Researcher: The target is a DUF1844 domain-containing protein, with this sequence: MPNEEKNTILLTQLVLMFQTAALQHMGKLKNPFTDQIERDLSQAQISIDMLEMLHSKMKGNLSPDEERIYSEVLRDLRLNYVDEATKAPPAPPESAPPGPLVPPGGTESAERK

The starting minibinder is: SEAQKRRRLRLARRIHRRTVALGNKILARTPPGDTEKIAAAQNLIRRANANLEAIKRFLERNP

Predicted starting complex, target first:
């Protein structure tokens, strides 16, 4: 197929963008535009769920290079999520408000340049 | 913990090094006239290298 290598580049970029967003929401990376660490495990879980959904739908259609990078990213995110979810959390019994849904944090338009 | 943080950073570093290797593999097989694919691969490499630098700086600031 012509463009298969271009699609590999695009897929890898997409996977890394979701990885960055998930890590930012786990408090593992700063938001480079606000210079703040933001921790919202619900948003991190959404990013991980989207990557897992896409991985499942693409099963059998990934090259070995694509599968290797994709699976390593998922493993990294799962390990980081477990680490964050098993830390001694602050113990607020009240539910967090379901704030406005925020797009994945690593997709800021300024990064397109 | 520090040990977990370093383990996570080594995994992240491996992922970005693998991404650079993939971009270079694509460049090596891309004809010079396919400027769109060349630019996409160069952009992928540039972004991965930026992440590698951020990991390096994080390690230096949080010993």
């Amino acid at each position: 197929m012509p463009n298969e290598e271009k699609n590999t580049i695009l897929l890898t970029q997409l996977v890394l963008m979701f990885q960055t967003a998930a890590l930012q929401h786990m408090g593992k990376l700063k938001n480079p535009f606000t210079d703040q660490i933001e921790r919202d495990l619900s948003q991190a879980q959404i990013s991980i769920d989207m990557l897992e959904m896409l991985h499942s739908k693409m099963k059998g259609n990934l090259s070995p290079d694509e599968e290797r990078i994709y699976s390593e990213v998922l493993r990294d995110l799962r390990l980081n999520y477990v680490d964050e979810a098993t830390k001694a959390p602050p113990a607020p019994p009240e539910s967090a408000p379901p704030g406005p849904l925020v797009p994945p944090g690593g997709t800021e338009s300024a990064e397109r340049k | 913990s520090e040990a977990q943080k370093r383990r996570r950073l080594r995994l992240a570093r491996r992922i970005h090094r693998r991404t650079v290797a993939l971009g270079n593999k694509i460049l090596a097989r891309t004809p010079p006239g396919d400027t769109e694919k060349i630019a996409a691969a160069q952009n992928l490499i540039r972004r991965a290298n930026a992440n590698l630098e951020a990991i390096k700086r994080f390690l230096e600031r949080n010993p």

Modeller: All structures here, and all verdicts on whether binding rises, falls or holds, are computed rather than measured.

Researcher: Does R61→E, in the binder's second helix, leave binding intact?

Modeller: The starting design, our first template, has no reliable placement on the target, so R61's partners are unknown. Predicted binding is essentially untouched. The variant cannot be placed either, and the template keeps R61.

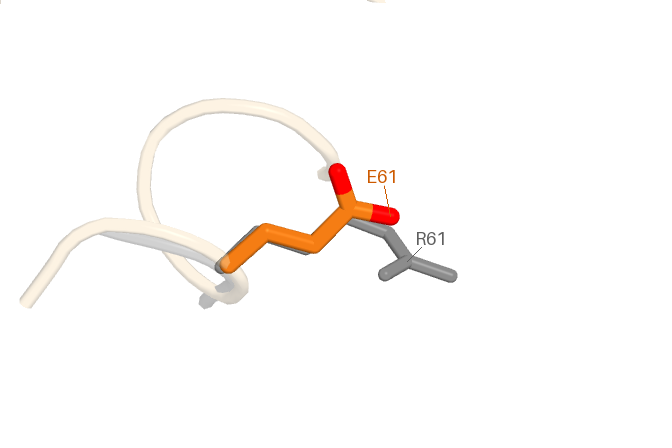
Binder R61→E, with no target residue near enough to draw; close-ups show the old side chain in gray, the new in orange and target residues in blue. The close-ups each come from a single predicted structure, whose polar contacts are dashed; the description keeps to bonds found in a majority of the models.

Researcher: Is the effect of I26→R, in the first helix, positive, negative or null?

Modeller: I26 has no dependable contacts to go on. The predicted effect on affinity is negative. A branched hydrocarbon becomes a long, charged side chain, but without a trustworthy complex I cannot say why that hurts.

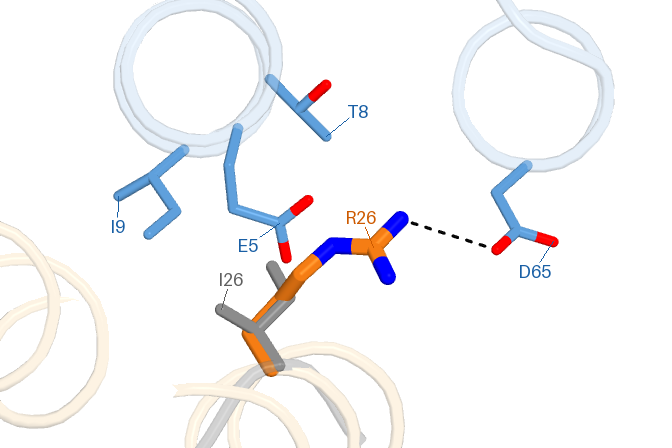
I26→R with target E5, T8, I9 and D65, the old binder overlaid on the new pose.

Researcher: Would I15→R with L22→T be a step backward?

Modeller: Both are first-helix residues with unresolved partners. Yes, modelled binding worsens, and the docking stays uncertain. Losing hydrophobic surface may be the cost, though neither mutation can be singled out.

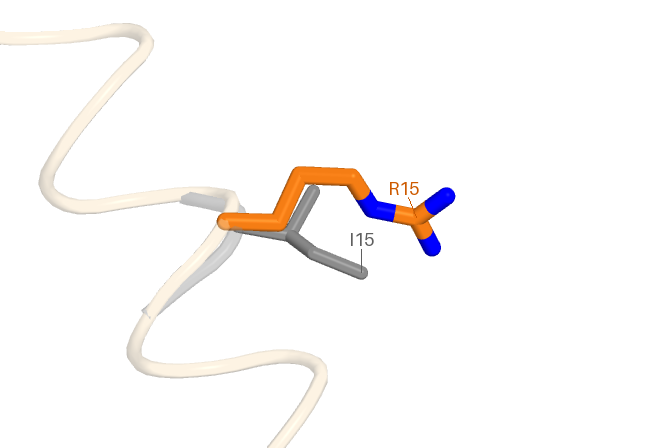
I15→R, the old binder overlaid on the new pose, with no target residue near enough to draw.

Researcher: Can you tell me whether R8→T damages the interface?

Modeller: R8 lies early in the first helix, its contacts unknown. Yes, binding is predicted to suffer. Threonine is shorter, uncharged and less suited to a helix, but no reliable structure shows which difference matters.

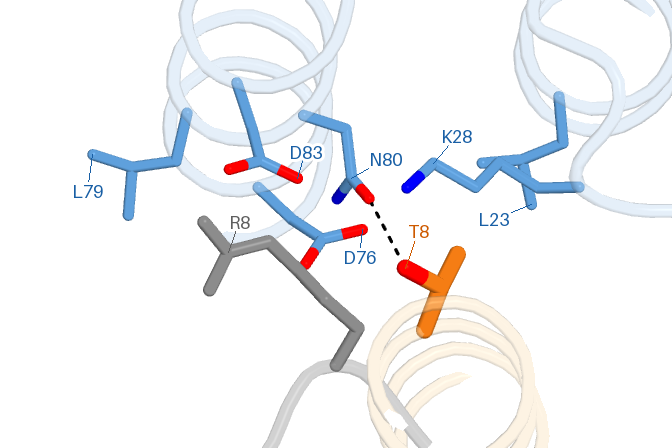
R8→T with target L23, K28, D76, L79, N80 and D83.

Researcher: Does binding survive I15→Y together with N43→D?

Modeller: These sit one on each helix, again without assignable partners. The pair impairs predicted binding. It adds a bulky ring and a negative charge, and the unsettled docking leaves the cause open.

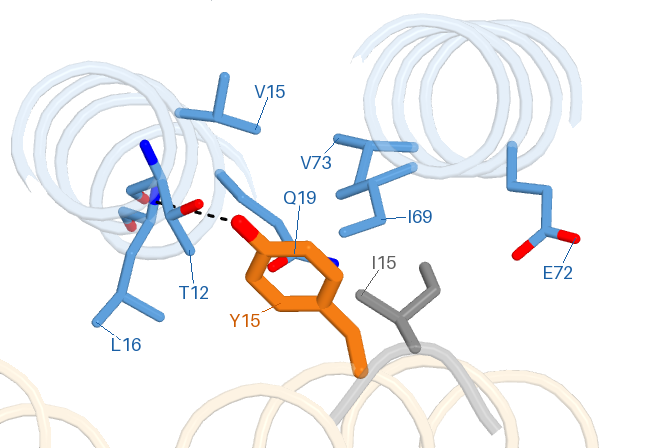
I15→Y with target T12, V15, L16, Q19, I69, E72 and V73.

Researcher: Which way does L44→Y move affinity, if at all?

Modeller: What this second-helix leucine touches in the template is unclear. Computed affinity goes down. Tyrosine's larger, polar-tipped ring may fit less well, but this variant also lacks a credible placement.

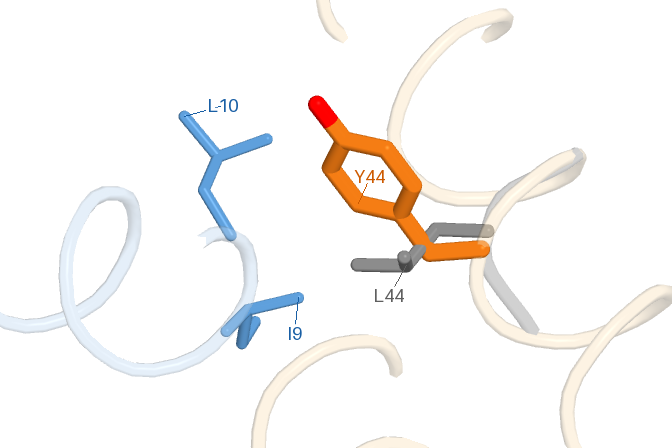
L44→Y with target I9 and L10, the old binder overlaid on the new pose.

Researcher: Would N51→L set the binder back?

Modeller: N51, also on the second helix, has no established partner. No, this is a large predicted step forward, and it becomes the template. The binder now docks convincingly, with L51 against target Q19. Leucine is near asparagine in size, but favors a helix and has no amide needing hydrogen bonds when buried, which may let the helices settle together.

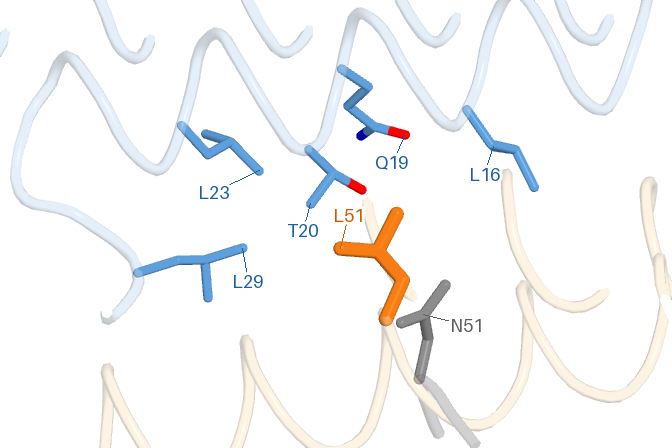
N51→L with target L16, Q19, T20, L23 and L29.

Researcher: Do R14→Q and K25→G together damage the interface?

Modeller: On the first helix, R14 rests against target E72 and forms a salt bridge with it, close to the target's like-charged R75. Binder K25 pairs with target D65. No, binding is expected to hold, and the template stays. Q14 still lies against E72 and hydrogen-bonds to it, while G25 has no lasting contact. Binder L22 gains target T12, and binder I15 loses target D76. Both salt bridges seem dispensable, perhaps because the hydrogen bond and reduced repulsion compensate.

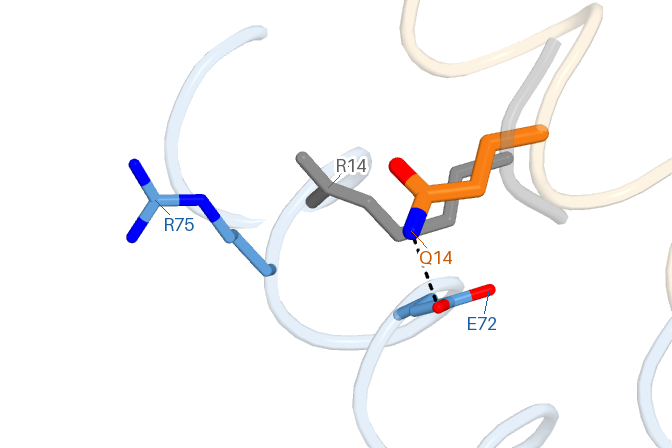
R14→Q with target E72 and R75.

Researcher: Does Q4→R with R29→K leave binding intact?

Modeller: At opposite ends of the first helix, Q4 grazes target D83 and R29 forms a salt bridge with target E5. Yes, predicted binding is about the same, so neither is kept. R4 now lies against D83 in a salt bridge, while K29 scarcely reaches E5. Binder K37 and R47 also settle against target E5 and Q13, respectively. The bridge gained may offset the one lost.

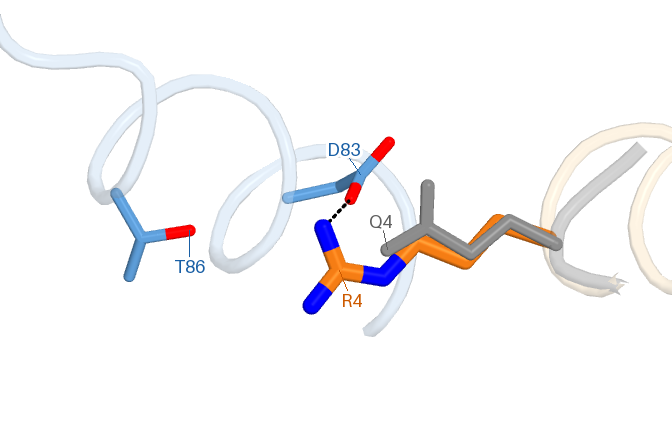
Q4→R with target D83 and T86.

Researcher: Is T19→W positive, negative or null for affinity?

Modeller: T19, on the first helix, only brushes target T12, L16 and I69. The prediction is strongly negative, and the binder no longer has a definite placement. Light contact need not mean spare room: tryptophan is probably too large for the gap.

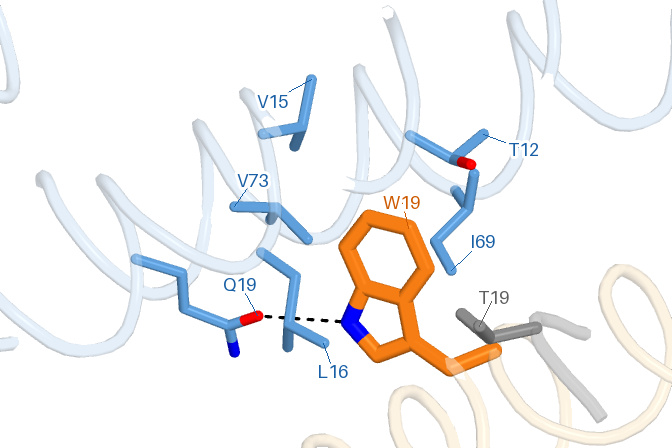
T19→W with target T12, V15, L16, Q19, I69 and V73.

Researcher: Would A48→I be a step backward?

Modeller: A48, on the second helix, just reaches target L16. Yes, modelled binding worsens greatly. I48 does press against L16, but binder R8 loses its packing against target K28, as does binder I15 against target D76. The branched side chain may wedge the surfaces apart.

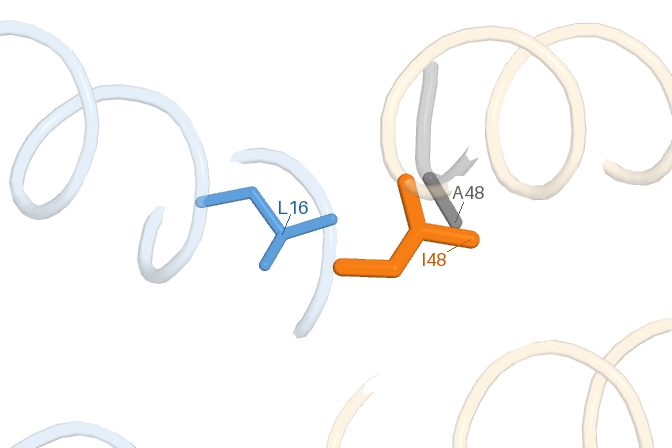
A48→I with target L16.

Researcher: Can you say whether L22→S with A41→I harms the interface?

Modeller: L22 nestles against target T8, D65 and I69, while A41, on the second helix, skims target I9. Yes, binding is predicted to suffer badly, and no reliable docking remains. Serine may leave a hydrophobic patch uncovered, or isoleucine may crowd I9; the pair does not separate these possibilities.

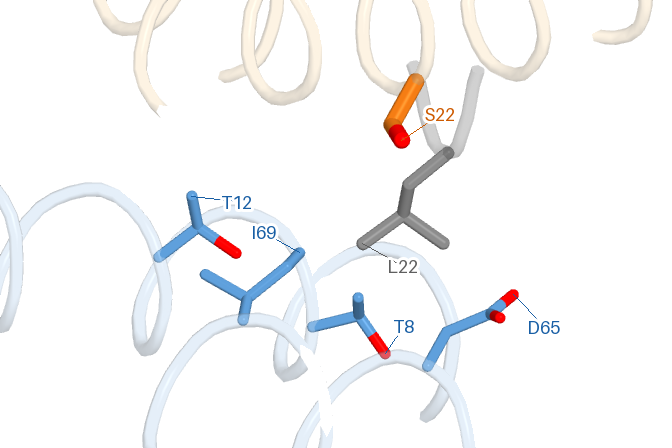
L22→S with target T8, T12, D65 and I69.

Researcher: Does I15→E preserve binding?

Modeller: I15 lies against target E72, V73 and D76. No, it severely impairs predicted binding, and the placement becomes uncertain. Glutamate would bring a negative charge beside two acids. Since the paired variants with arginine or tyrosine here also fare worse, the broader need is probably a snug aliphatic side chain.

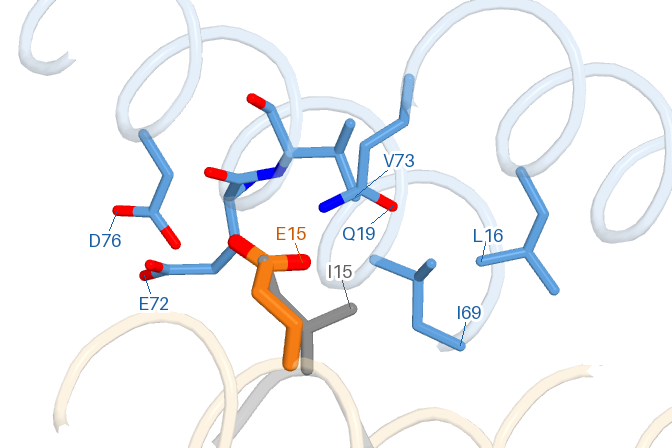
I15→E with target L16, Q19, I69, E72, V73 and D76.

Researcher: Does K37→H raise affinity, lower it or neither?

Modeller: K37, early in the second helix, makes a salt bridge with target E5. Computed affinity falls. H37 instead touches target P2 and K6 and hydrogen-bonds to the P2 backbone. Binder R47 gains target Q13, but binder E36 loses its bridge to target K6. The new contacts apparently do not repay the lost charge pairs.

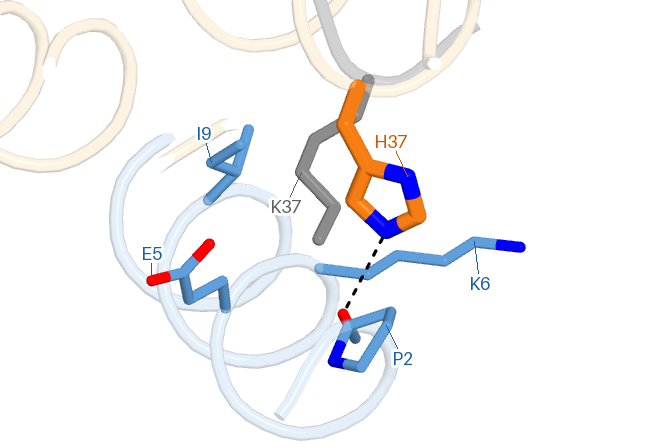
K37→H with target P2, E5, K6 and I9.

Researcher: Would R14→K with R29→Y lose ground?

Modeller: R14 pairs with target E72 near target R75, and R29 with target E5. Yes, predicted binding worsens. K14 touches E72 without a salt bridge, and Y29 finds no stable partner. Binder K37 gains packing against E5, while binder I15 loses target D76. Earlier variants give up either bridge without harm, so the cost may lie in losing both with little compensation, or in the tyrosine itself.

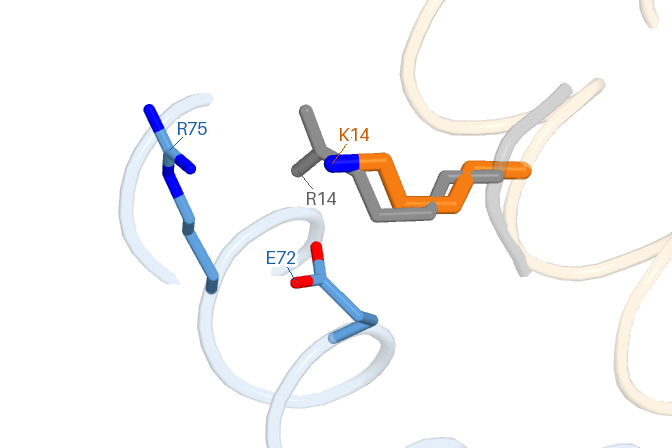
R14→K with target E72 and R75.

Researcher: On the present template, does R61→E damage the interface?

Modeller: Here R61 sits near target K30, positive against positive. No, binding is expected to benefit, and E61 joins L51 in the template. E61 forms a salt bridge with K30, and binder K37 gains packing against target E5. Binder R8 loses a hydrogen bond to target N80, and binder I55 loses target L23. Turning repulsion into attraction probably outweighs those losses. The same mutation makes no apparent difference to the starting design, suggesting that this pair helps only once the binder is well seated.

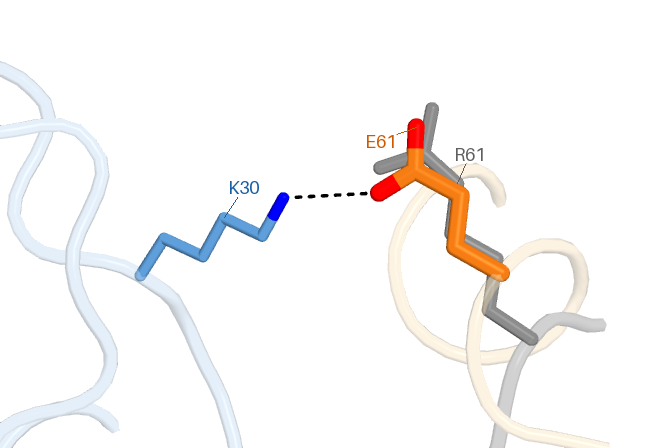
R61→E with target K30.

Researcher: Do R8→V and R18→M leave binding intact?

Modeller: R8 lies along target K28 despite their like charges, hydrogen-bonding to its backbone. R18, also on the first helix, rests on target I69 and the like-charged R68, and bridges to target E72. No, modelled binding is far weaker. V8 only grazes target D76 and N80, while M18 touches R68, I69 and E72 without the bridge. Binder I55 regains target L23, but binder F58 loses target L29. I suspect the lost reach at position 8, since threonine there also hurts, but this variant cannot apportion the blame.

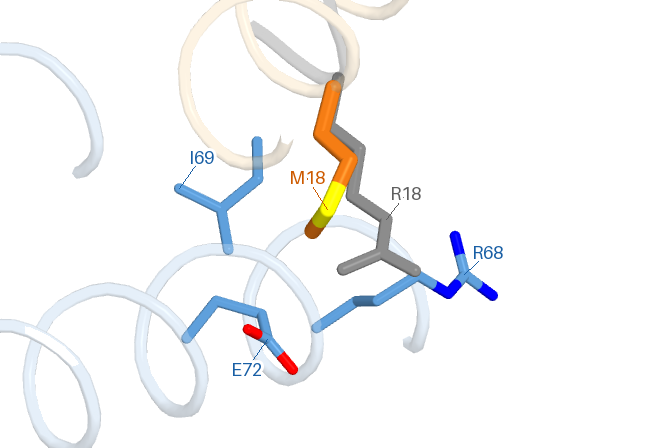
R18→M with target R68, I69 and E72.

Researcher: Is the effect of L11→R with A40→L positive, negative or null?

Modeller: L11, on the first helix, touches target D76, and A40, on the second, touches target I9. The predicted effect is positive, and both enter the template. R11 forms a salt bridge with D76 and lies against it and target L79, although target R75 is close. L40 covers target K6 as well as I9. Better charge matching, more buried surface or both could account for the gain.

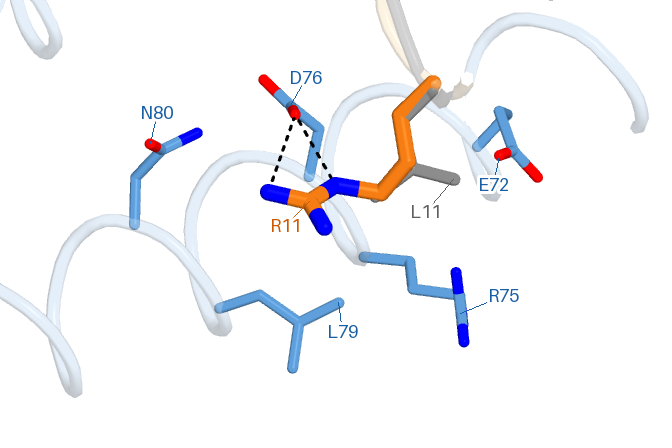
L11→R with target E72, R75, D76, L79 and N80.

Researcher: Would R18→Q with K25→N be a step backward?

Modeller: R18 still rests on target R68 and I69 and pairs with target E72, while K25 pairs with target D65. No, the prediction is more like standing still, and the template is unchanged. Q18 keeps the packing, N25 has no consistent contact, and both bridges disappear. They may contribute little, or relief from repulsion by R68 may balance their loss.

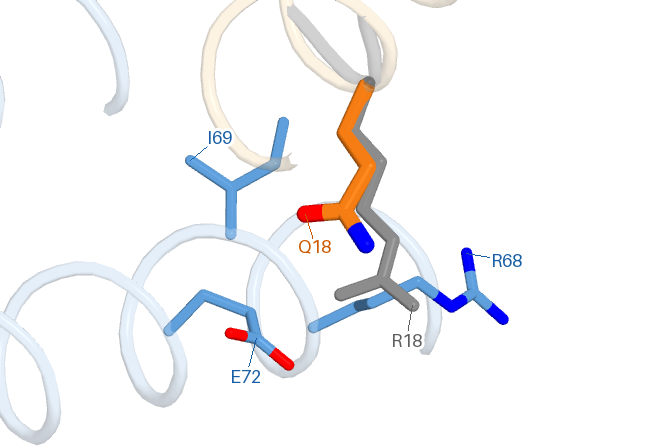
R18→Q with target R68, I69 and E72.

Researcher: Which design ranks best overall?

Modeller: The one carrying L11→R, A40→L, N51→L and R61→E, with a confidently modelled interface and far better predicted binding than the start: SEAQKRRRLRRARRIHRRTVALGNKILARTPPGDTEKIALAQNLIRRANALLEAIKRFLEENP

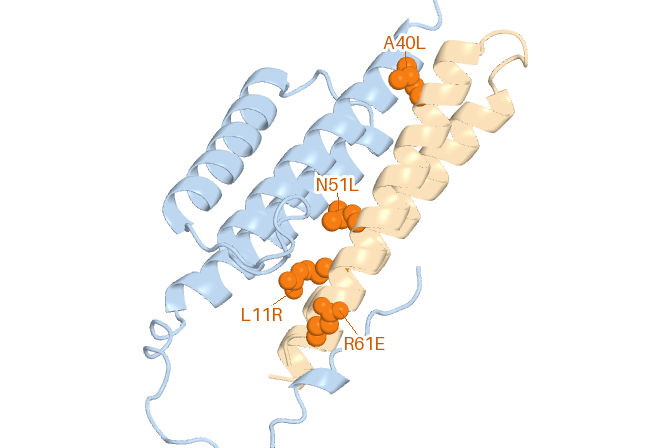
The final complex, with the target pale blue, the binder pale orange and side chains that differ from the start as orange spheres.

Researcher: What does this target want from a binder?

Modeller: The predictions favor a closely fitted hydrophobic middle. Binder I15 lies against target E72, V73 and D76, binder L22 against target T8 and I69, and binder I26, L40 and L44 around target I9. Binder F58 covers the target loop from G27 to L29. Leucine at binder position 51 brings the largest predicted gain, although its contact with target Q19 is not prominent in the final complex.

Around that middle, they favor matched charges: binder E61 with target K30, binder K37 with target E5, and probably binder E36 with target K6 and binder R11 with target D76. They also favor keeping the long arginine at binder position 8, which reaches the target's K28 backbone and N80. Binder positions 14, 18 and 25 accept some neutral replacements in the pairs tried.

The predictions disfavor bulk at binder positions 19 and 48, an acid at 15, arginine at 26, tyrosine at 44 and histidine at 37. Small polar residues at 22 also look unfavorable, though that evidence comes only from paired mutations.